Q: The target is a DUF7661 domain-containing protein from Nitrospirota: MSDLKAESLSFDVFGRMMQAKRIDGRWQLFLVGAEGKKRPVPDVSVPPHLSAEELLTFLDDLYHEFASPSHPSVRRC

The starting binder is a nanobody: QVQLVESGGGLVQAGDSLRLACAASGITLSTYTVGWFRQAPGKEREYIARIRKDESDTYYADSVKGRYTISRDNAKNTAYLQMNSLKPEDTANYYCAALGRDESGRPWAPRVYWGQGTQVTVSS

Predicted starting complex, target first:
């Protein structure tokens, strides 16, 4: 079982790079800017036990107003 | 102050139907995606259904597809989850969530609002 991992997943969220890090059993979200600098995304209560696939769906739904023909969905990187 | 309140849970027998409601105050729910999640005893929370602003844009997890129907009534600021052909494995605490942007209108400032949950118990 992978209950000790500091898991980190990257997503292309409608053209913006985001990273989700599993910290203390919770997902924390970061925006990844130029040169790889990370800024926390505050005030988003992500369910603590979402799978990677559920997290993809969650982010797609959370940010869906930014969907466009060139970026129709959130993708894993 | 934003509040989501789930209702309609209860104890039913296998094969029965239930309709859950998620009533919102403090936000205009029509501008949000509404999601339903459930958490069975000893299990992790599962994302089971959602409906976007475009009401035809729906999604269902395989575990509930064909049995559950999500809908919304924007005039009542409420979303619904119709659950048919219930099984004992559907026993869980059911939560609604509103997913969208901050009411301030700031770009890339999303918000998630959670309800407190309503219990559904399906006996065999």
């Amino acid at each position: 079982m992978s209950d000790l991992k500091a898991e980190s997943l990257s997503f292309d969220v409608f053209g913006r790079m985001m990273q989700a890090k599993r910290i203390d059993g919770r997902w924390q979200l970061f925006l990844v800017g130029a040169e790889g600098k990370k800024r926390p995304v505050p005030d988003v209560s992500v369910p603590p036990h979402l799978s990677a696939e559920e997290l993809l769906t969650f982010l797609d739904d959370l940010y869906h107003e930014f969907a466009s023909p060139s970026h129709p969905s959130v993708r894993r990187c | 102050q934003v509040q989501l309140v789930e209702s309609g849970g209860g104890l039913v027998q296998a094969g029965d139907s239930l309709r859950l409601a998620c009533a919102a105050s403090g936000i205009t729910l029509s501008t949000y995606t509404v999601g339903w999640f459930r958490q069975a005893p000893g299990k992790e929370r599962e994302y089971i259904a959602r409906i976007r602003k475009d009401e035809s844009d729906t999604y269902y997890a395989d575990s509930v597809k064909g049995r559950y129907t999500i809908s919304r009534d924007n005039a009542k600021n409420t979303a619904y989850l119709q659950m048919n052909s219930l099984k004992p494995e559907d026993t869980a605490n059911y939560y609604c969530a509103a997913l969208g942007r901050d009411e301030s209108g700031r770009p890339w400032a999303p918000r998630v609002y959670w309800g407190q949950g309503t219990q559904v118990t399906v006996s065999s």

A: Every structure described here, and every gain, loss or lack of effect, is computed rather than measured.

Q: The first trial is Arg50Lys in the binder's CDR2, numbering sequentially along each chain. Arg50 lies against target Asp61 and forms a salt bridge with it. What is the predicted verdict: tighter, looser, or the same binding?

A: Looser, so the starting design remains the running best. The variant has no reliably modelled position on the target. Lysine keeps the charge, which suggests that charge alone is not enough here.

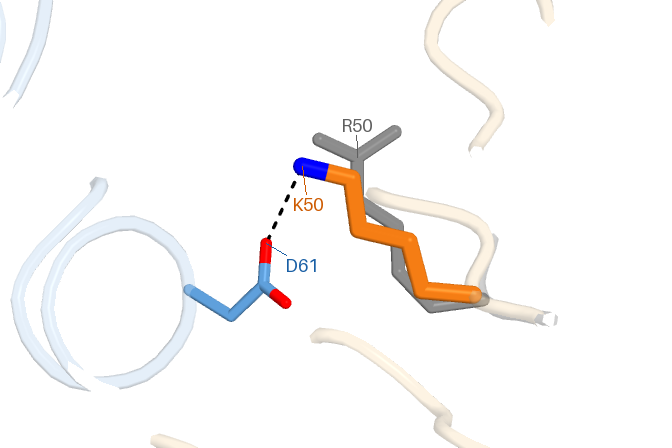
Arg50Lys is shown by target Asp61, with the old side chain gray, the new one orange and the target's residues blue. In every panel, a dashed line is a polar contact in that particular model; the text counts only contacts that most of the models share.

Q: Next is Thr31Ser/Arg50Ser/Arg106Gly/Trp108Phe. Thr31 in CDR1 and Arg106 in CDR3 have no lasting contacts, Arg50 pairs with target Asp61, and Trp108 in CDR3 rests on target Val13, Arg16, Tyr63 and Phe66. Is this variant predicted to bind less well than the running best?

A: No, it is predicted to bind better, and all four substitutions carry forward. Ser50 hydrogen-bonds to target Asp61. Phe108 keeps the tryptophan's partners, adds target Met18 and Leu31, and makes a backbone hydrogen bond to Tyr63. Binder Thr33 gains a hydrogen bond to the Asp61 backbone and binder Tyr47 settles against target Glu54, while binder Val112 leaves target Phe58. Smaller side chains may let the surfaces fit more closely, but no single substitution can take the credit.

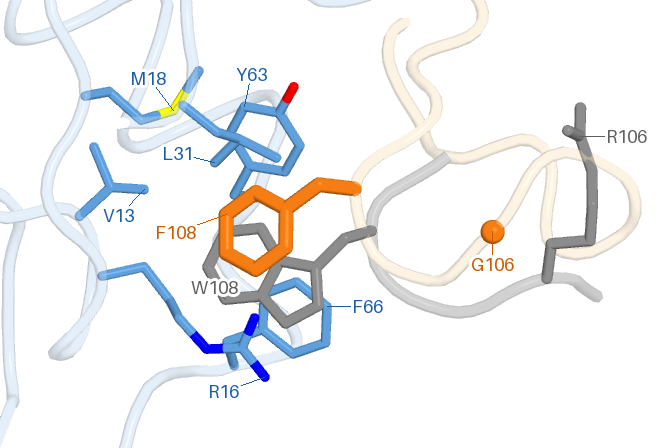
Trp108Phe and Arg106Gly are shown with target Val13, Arg16, Met18, Leu31, Tyr63 and Phe66.

Q: Binder Ser50 now hydrogen-bonds to Asp61, on a target helix. What would you expect Ser50Asn to do to binding strength, if anything?

A: Probably weaken it greatly. Asn50 keeps a hydrogen bond to Asp61 and also presses against it, so its extra bulk may be unwelcome.

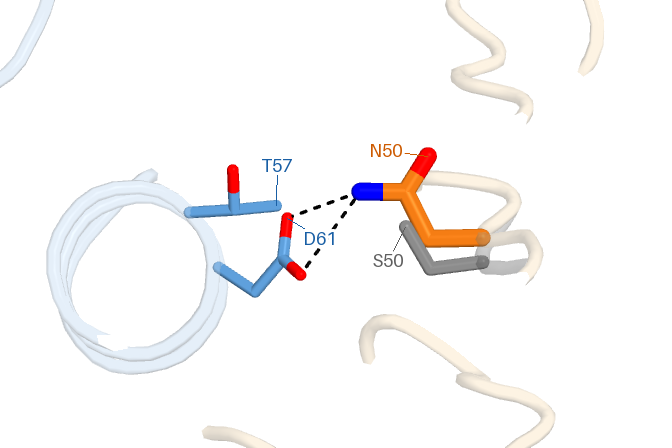
Ser50Asn is shown with target Thr57 and Asp61.

Q: Arg52 in CDR2 forms salt bridges with target Asp60 and Asp61, and both touches and hydrogen-bonds to His64. Does Arg52His compromise predicted recognition of the target?

A: Yes, predicted recognition suffers. His52 hydrogen-bonds to Asp61 and His64 and still leans on His64, but the salt bridges disappear. A mostly neutral histidine is probably a poorer partner for this acidic patch.

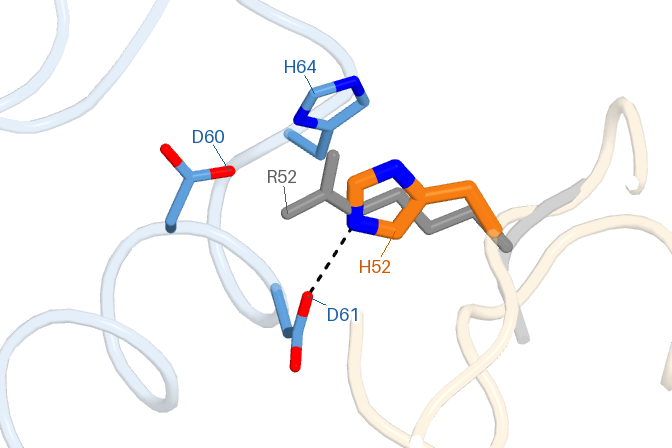
Arg52His is shown with target Asp60, Asp61 and His64.

Q: Arg52Ser replaces the same salt-bridging arginine. Is modelled binding tighter, looser, or the same?

A: Much looser. Ser52 only grazes target His64 and engages neither aspartate. Serine seems to lack both the reach and the charge this position needs.

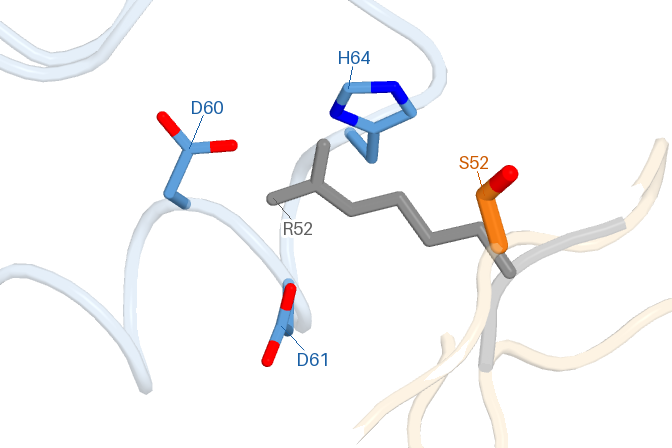
Arg52Ser is shown with target Asp60, Asp61 and His64.

Q: Now take Thr33Tyr/Phe108Ile/Pro110Tyr/Val112Ile. Thr33 in CDR1 touches target Asp61 and bonds to its backbone. In CDR3, Phe108 covers the patch around target Tyr63 and Phe66, Pro110 meets target Val41, Val44, Leu62 and Tyr63, and Val112 meets Val44. Is the variant expected to bind less well than the running best?

A: Yes, far less well, and no dependable arrangement of the complex is predicted. Enlarging several interface residues may crowd the site, though their effects cannot be separated.

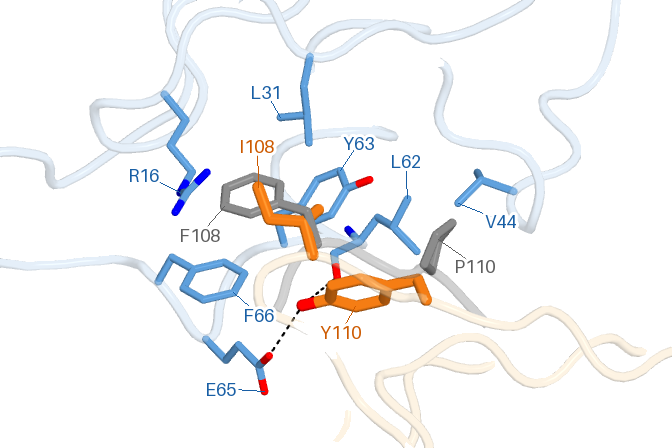
Pro110Tyr and Phe108Ile are shown with target Arg16, Leu31, Val44, Leu62, Tyr63, Glu65 and Phe66.

Q: In Ser50Arg/Glu55Gly/Glu103Leu/Arg111Lys, the serine bonded to target Asp61 reverts. Glu55 in CDR2 and Glu103 in CDR3 have no stable contacts, and Arg111 in CDR3 just brushes target Leu62. What effect on binding would you expect?

A: Probably a large weakening. Arg50 regains its salt bridge, but binder Thr33 loses its bond to the Asp61 backbone, and binder Tyr47 stops resting against target Glu54. Both contacts appeared alongside Ser50, hinting that arginine disturbs its neighbours, although the other substitutions may contribute.

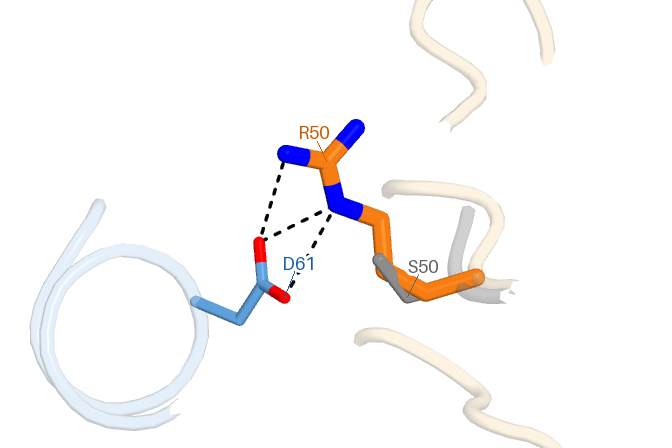
Ser50Arg is shown with target Asp61.

Q: Leu99 in CDR3 nestles against target Phe58 and Leu62. Does Leu99Gln compromise recognition in the predictions?

A: Yes, severely, and the binder cannot be placed with confidence. A polar amide against these hydrophobic helix residues would probably give up water without finding new hydrogen-bond partners.

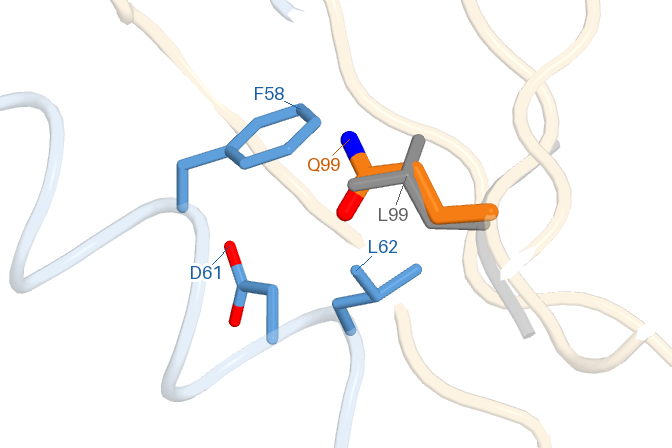
Leu99Gln is shown with target Phe58, Asp61 and Leu62.

Q: Binder Thr33 sits against target Asp61 and hydrogen-bonds to its backbone. What is the computed verdict on Thr33Ile: tighter, looser, or the same?

A: Far looser. Ile33 contacts target Asp61 and His64, but the hydrogen bond is gone. Added nonpolar contact apparently cannot replace the threonine hydroxyl.

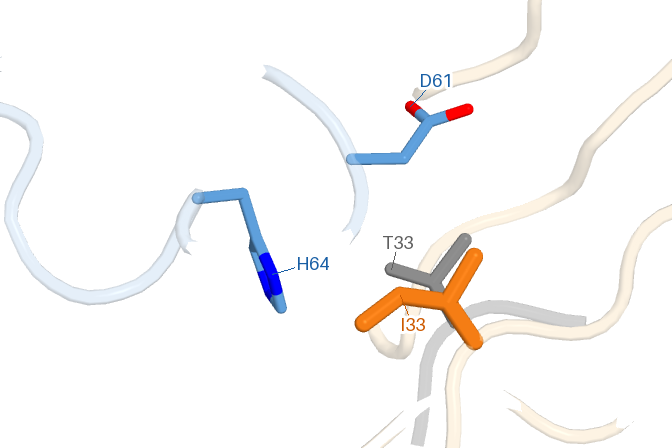
Thr33Ile is shown with target Asp61 and His64.

Q: Ser50Gly changes the binder serine that hydrogen-bonds to target Asp61. Is this variant modelled as binding less well than the running best?

A: Yes, much less well. Gly50 makes no persistent contact. In the framework, Tyr47 loses its packing and backbone hydrogen bond with target Glu54, and Trp114 its bond to the backbone of target Ser45. Taken with asparagine, this suggests that position 50 needs a hydrogen bond from a very small side chain.

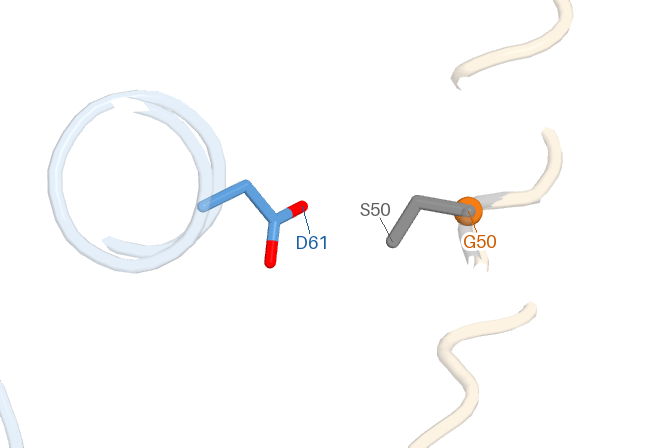
Ser50Gly is shown with target Asp61.

Q: Ala109 in CDR3 has no regular contact with the target. What would you expect Ala109Arg to do to binding, if anything?

A: Probably strengthen it, and this becomes the running best. Arg109 forms a salt bridge with Asp43 in a target loop. Binder Val112 regains target Phe58, binder Trp114 adds a hydrogen bond to target Ser45, and binder Phe108 trades target Arg16 and Leu31 for Glu65. The likely benefit is reaching an acidic residue from a previously unused position.

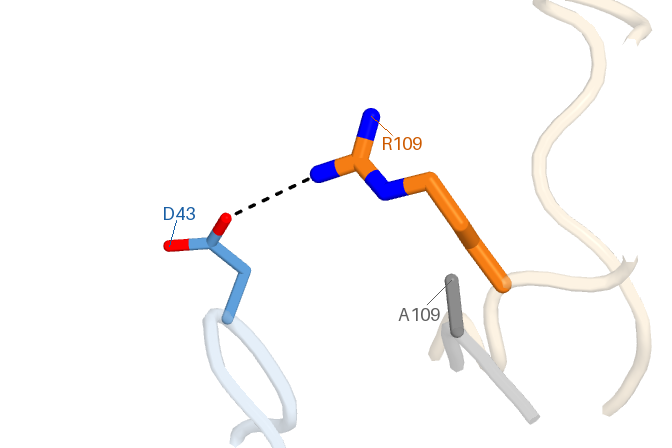
Ala109Arg is shown with target Asp43.

Q: Arg52His comes up again on this new background, where binder Arg52 pairs with target Asp60 and Asp61 and lies against His64. Is recognition predicted to be compromised?

A: Yes, heavily. His52 hydrogen-bonds to Asp61 and touches His64, without salt bridges. Binder Phe108 also loses target Glu65 and Phe66, and binder Val112 loses target Phe58. The arginine may help seat the whole interface.

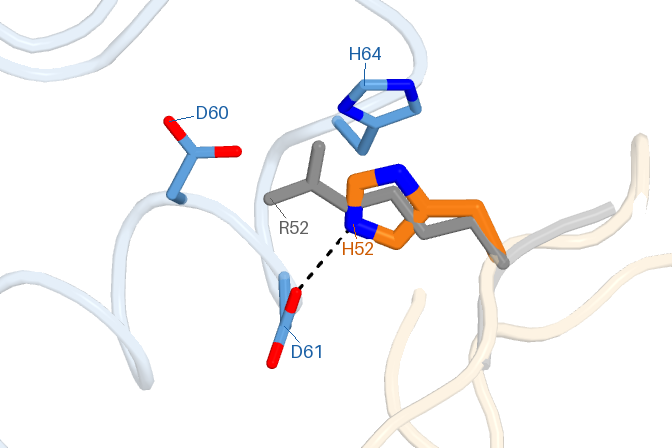
Arg52His is shown with target Asp60, Asp61 and His64.

Q: Binder Phe108 now lies against target Tyr63, Glu65 and Phe66. Does Phe108Leu give tighter, looser, or the same predicted binding?

A: Looser. Leu108 holds no steady contact, and binder Tyr47 no longer rests on target Asp61. Leucine is hydrophobic too, so the reach and flat face of a ring probably matter beside these aromatic residues.

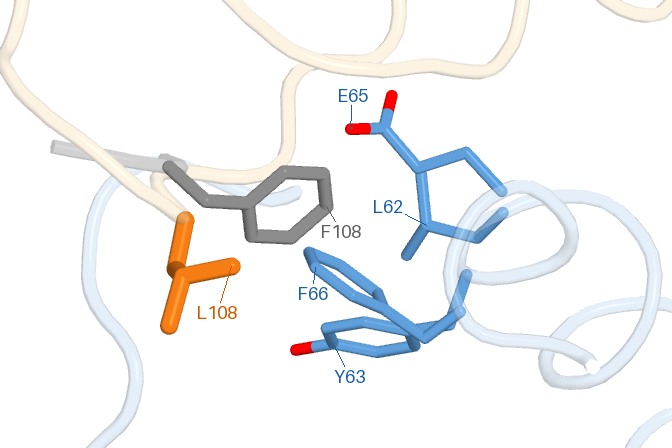
Phe108Leu is shown with target Leu62, Tyr63, Glu65 and Phe66.

Q: Binder Val112 touches target Phe58. Is the Val112His variant predicted to bind less well than the running best?

A: Yes, by a wide margin, with no trustworthy model of the complex. Histidine may be too large and polar for this hydrophobic spot.

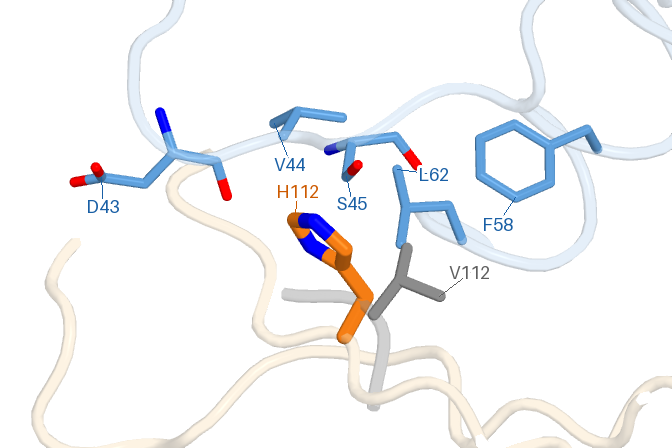
Val112His is shown with target Asp43, Val44, Ser45, Phe58 and Leu62.

Q: Tyr59 in CDR2 leans on target Thr57. How would you expect Tyr59Asn to affect binding, if at all?

A: It probably strengthens it, and the substitution is kept. Asn59 only skims Thr57, while binder Asp57 gains a hydrogen bond to target His64. However, binder Glu46 comes near the like-charged target Glu54, binder Arg45 leaves target Pro47, and binder Tyr47 loses its contact with target Phe58 and its hydrogen bond to Asp61. These mixed changes do not clearly explain the gain.

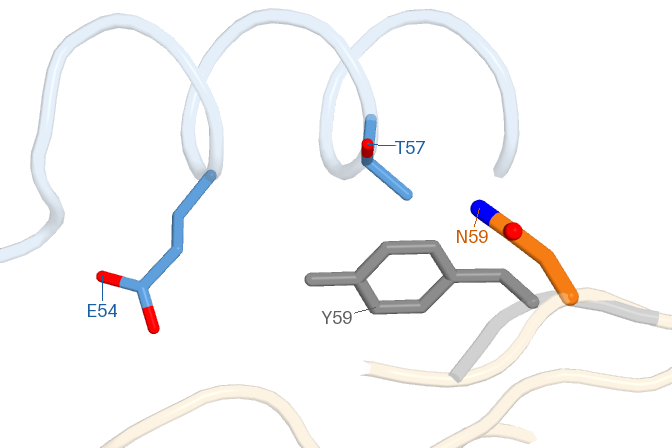
Tyr59Asn is shown with target Glu54 and Thr57.

Q: Consider Thr33Tyr/Arg101Val/Arg111Lys/Val112Thr. Binder Thr33 bonds to the backbone of target Asp61. In CDR3, Arg101 forms a salt bridge with target Glu65, Arg111 lightly touches target Asp43 and Leu62, and Val112 meets target Phe58. Does this compromise predicted recognition?

A: Yes, greatly, and no convincing placement emerges. Losing a salt bridge, crowding Asp61 or putting a hydroxyl beside Phe58 could each contribute, but the trial isolates none of them.

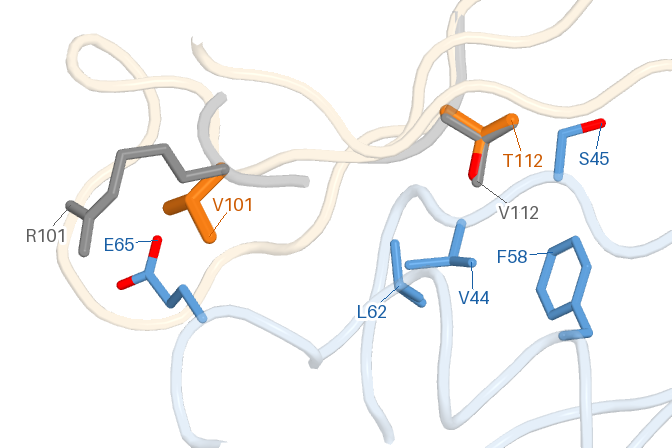
Val112Thr and Arg101Val are laid onto the earlier design's pose, with target Val44, Ser45, Phe58, Leu62 and Glu65.

Q: Which design is best overall?

A: The one carrying Thr31Ser/Arg50Ser/Tyr59Asn/Arg106Gly/Trp108Phe/Ala109Arg. It is predicted to bind far better than the start, with a confidently modelled interface.

Its sequence is: QVQLVESGGGLVQAGDSLRLACAASGITLSSYTVGWFRQAPGKEREYIASIRKDESDTNYADSVKGRYTISRDNAKNTAYLQMNSLKPEDTANYYCAALGRDESGGPFRPRVYWGQGTQVTVSS

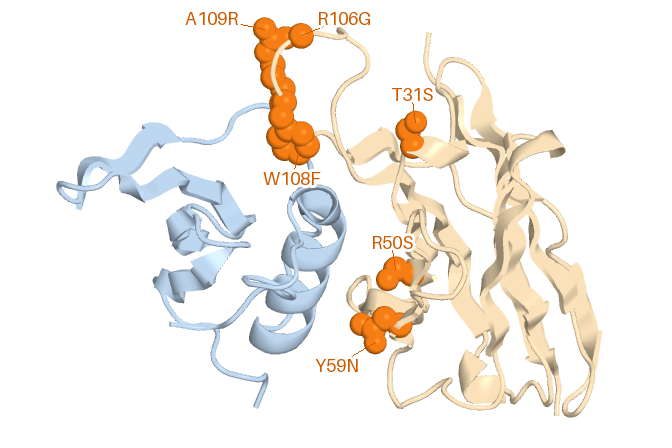
The whole final complex is shown with the target pale blue, the binder pale orange and the side chains that differ from the start as orange spheres.

Q: What does this target want from a binder?

A: Around the target's acidic Asp60 and Asp61, the predictions favor a long, positive arginine at binder position 52 and small hydroxyl side chains at 33 and 50. Binder Arg101 pairs with target Glu65. Arginine is also favored at 109, although its salt bridge to target Asp43 does not persist in the final model, and asparagine is preferred to tyrosine at 59 for unclear reasons.

Across target Phe58, Leu62, Tyr63 and Phe66, they favor the binder's compact, nonpolar Leu99, Pro110 and Val112, with an aromatic ring at 108. Framework Phe37, Tyr47 and Trp114 extend the interface, though no trial tests them.

The predictions argue against removing the charge at 52, replacing Ser50 with glycine or something bulkier, losing the hydroxyl at 33 or the ring at 108, and putting polar side chains at 99 or 112.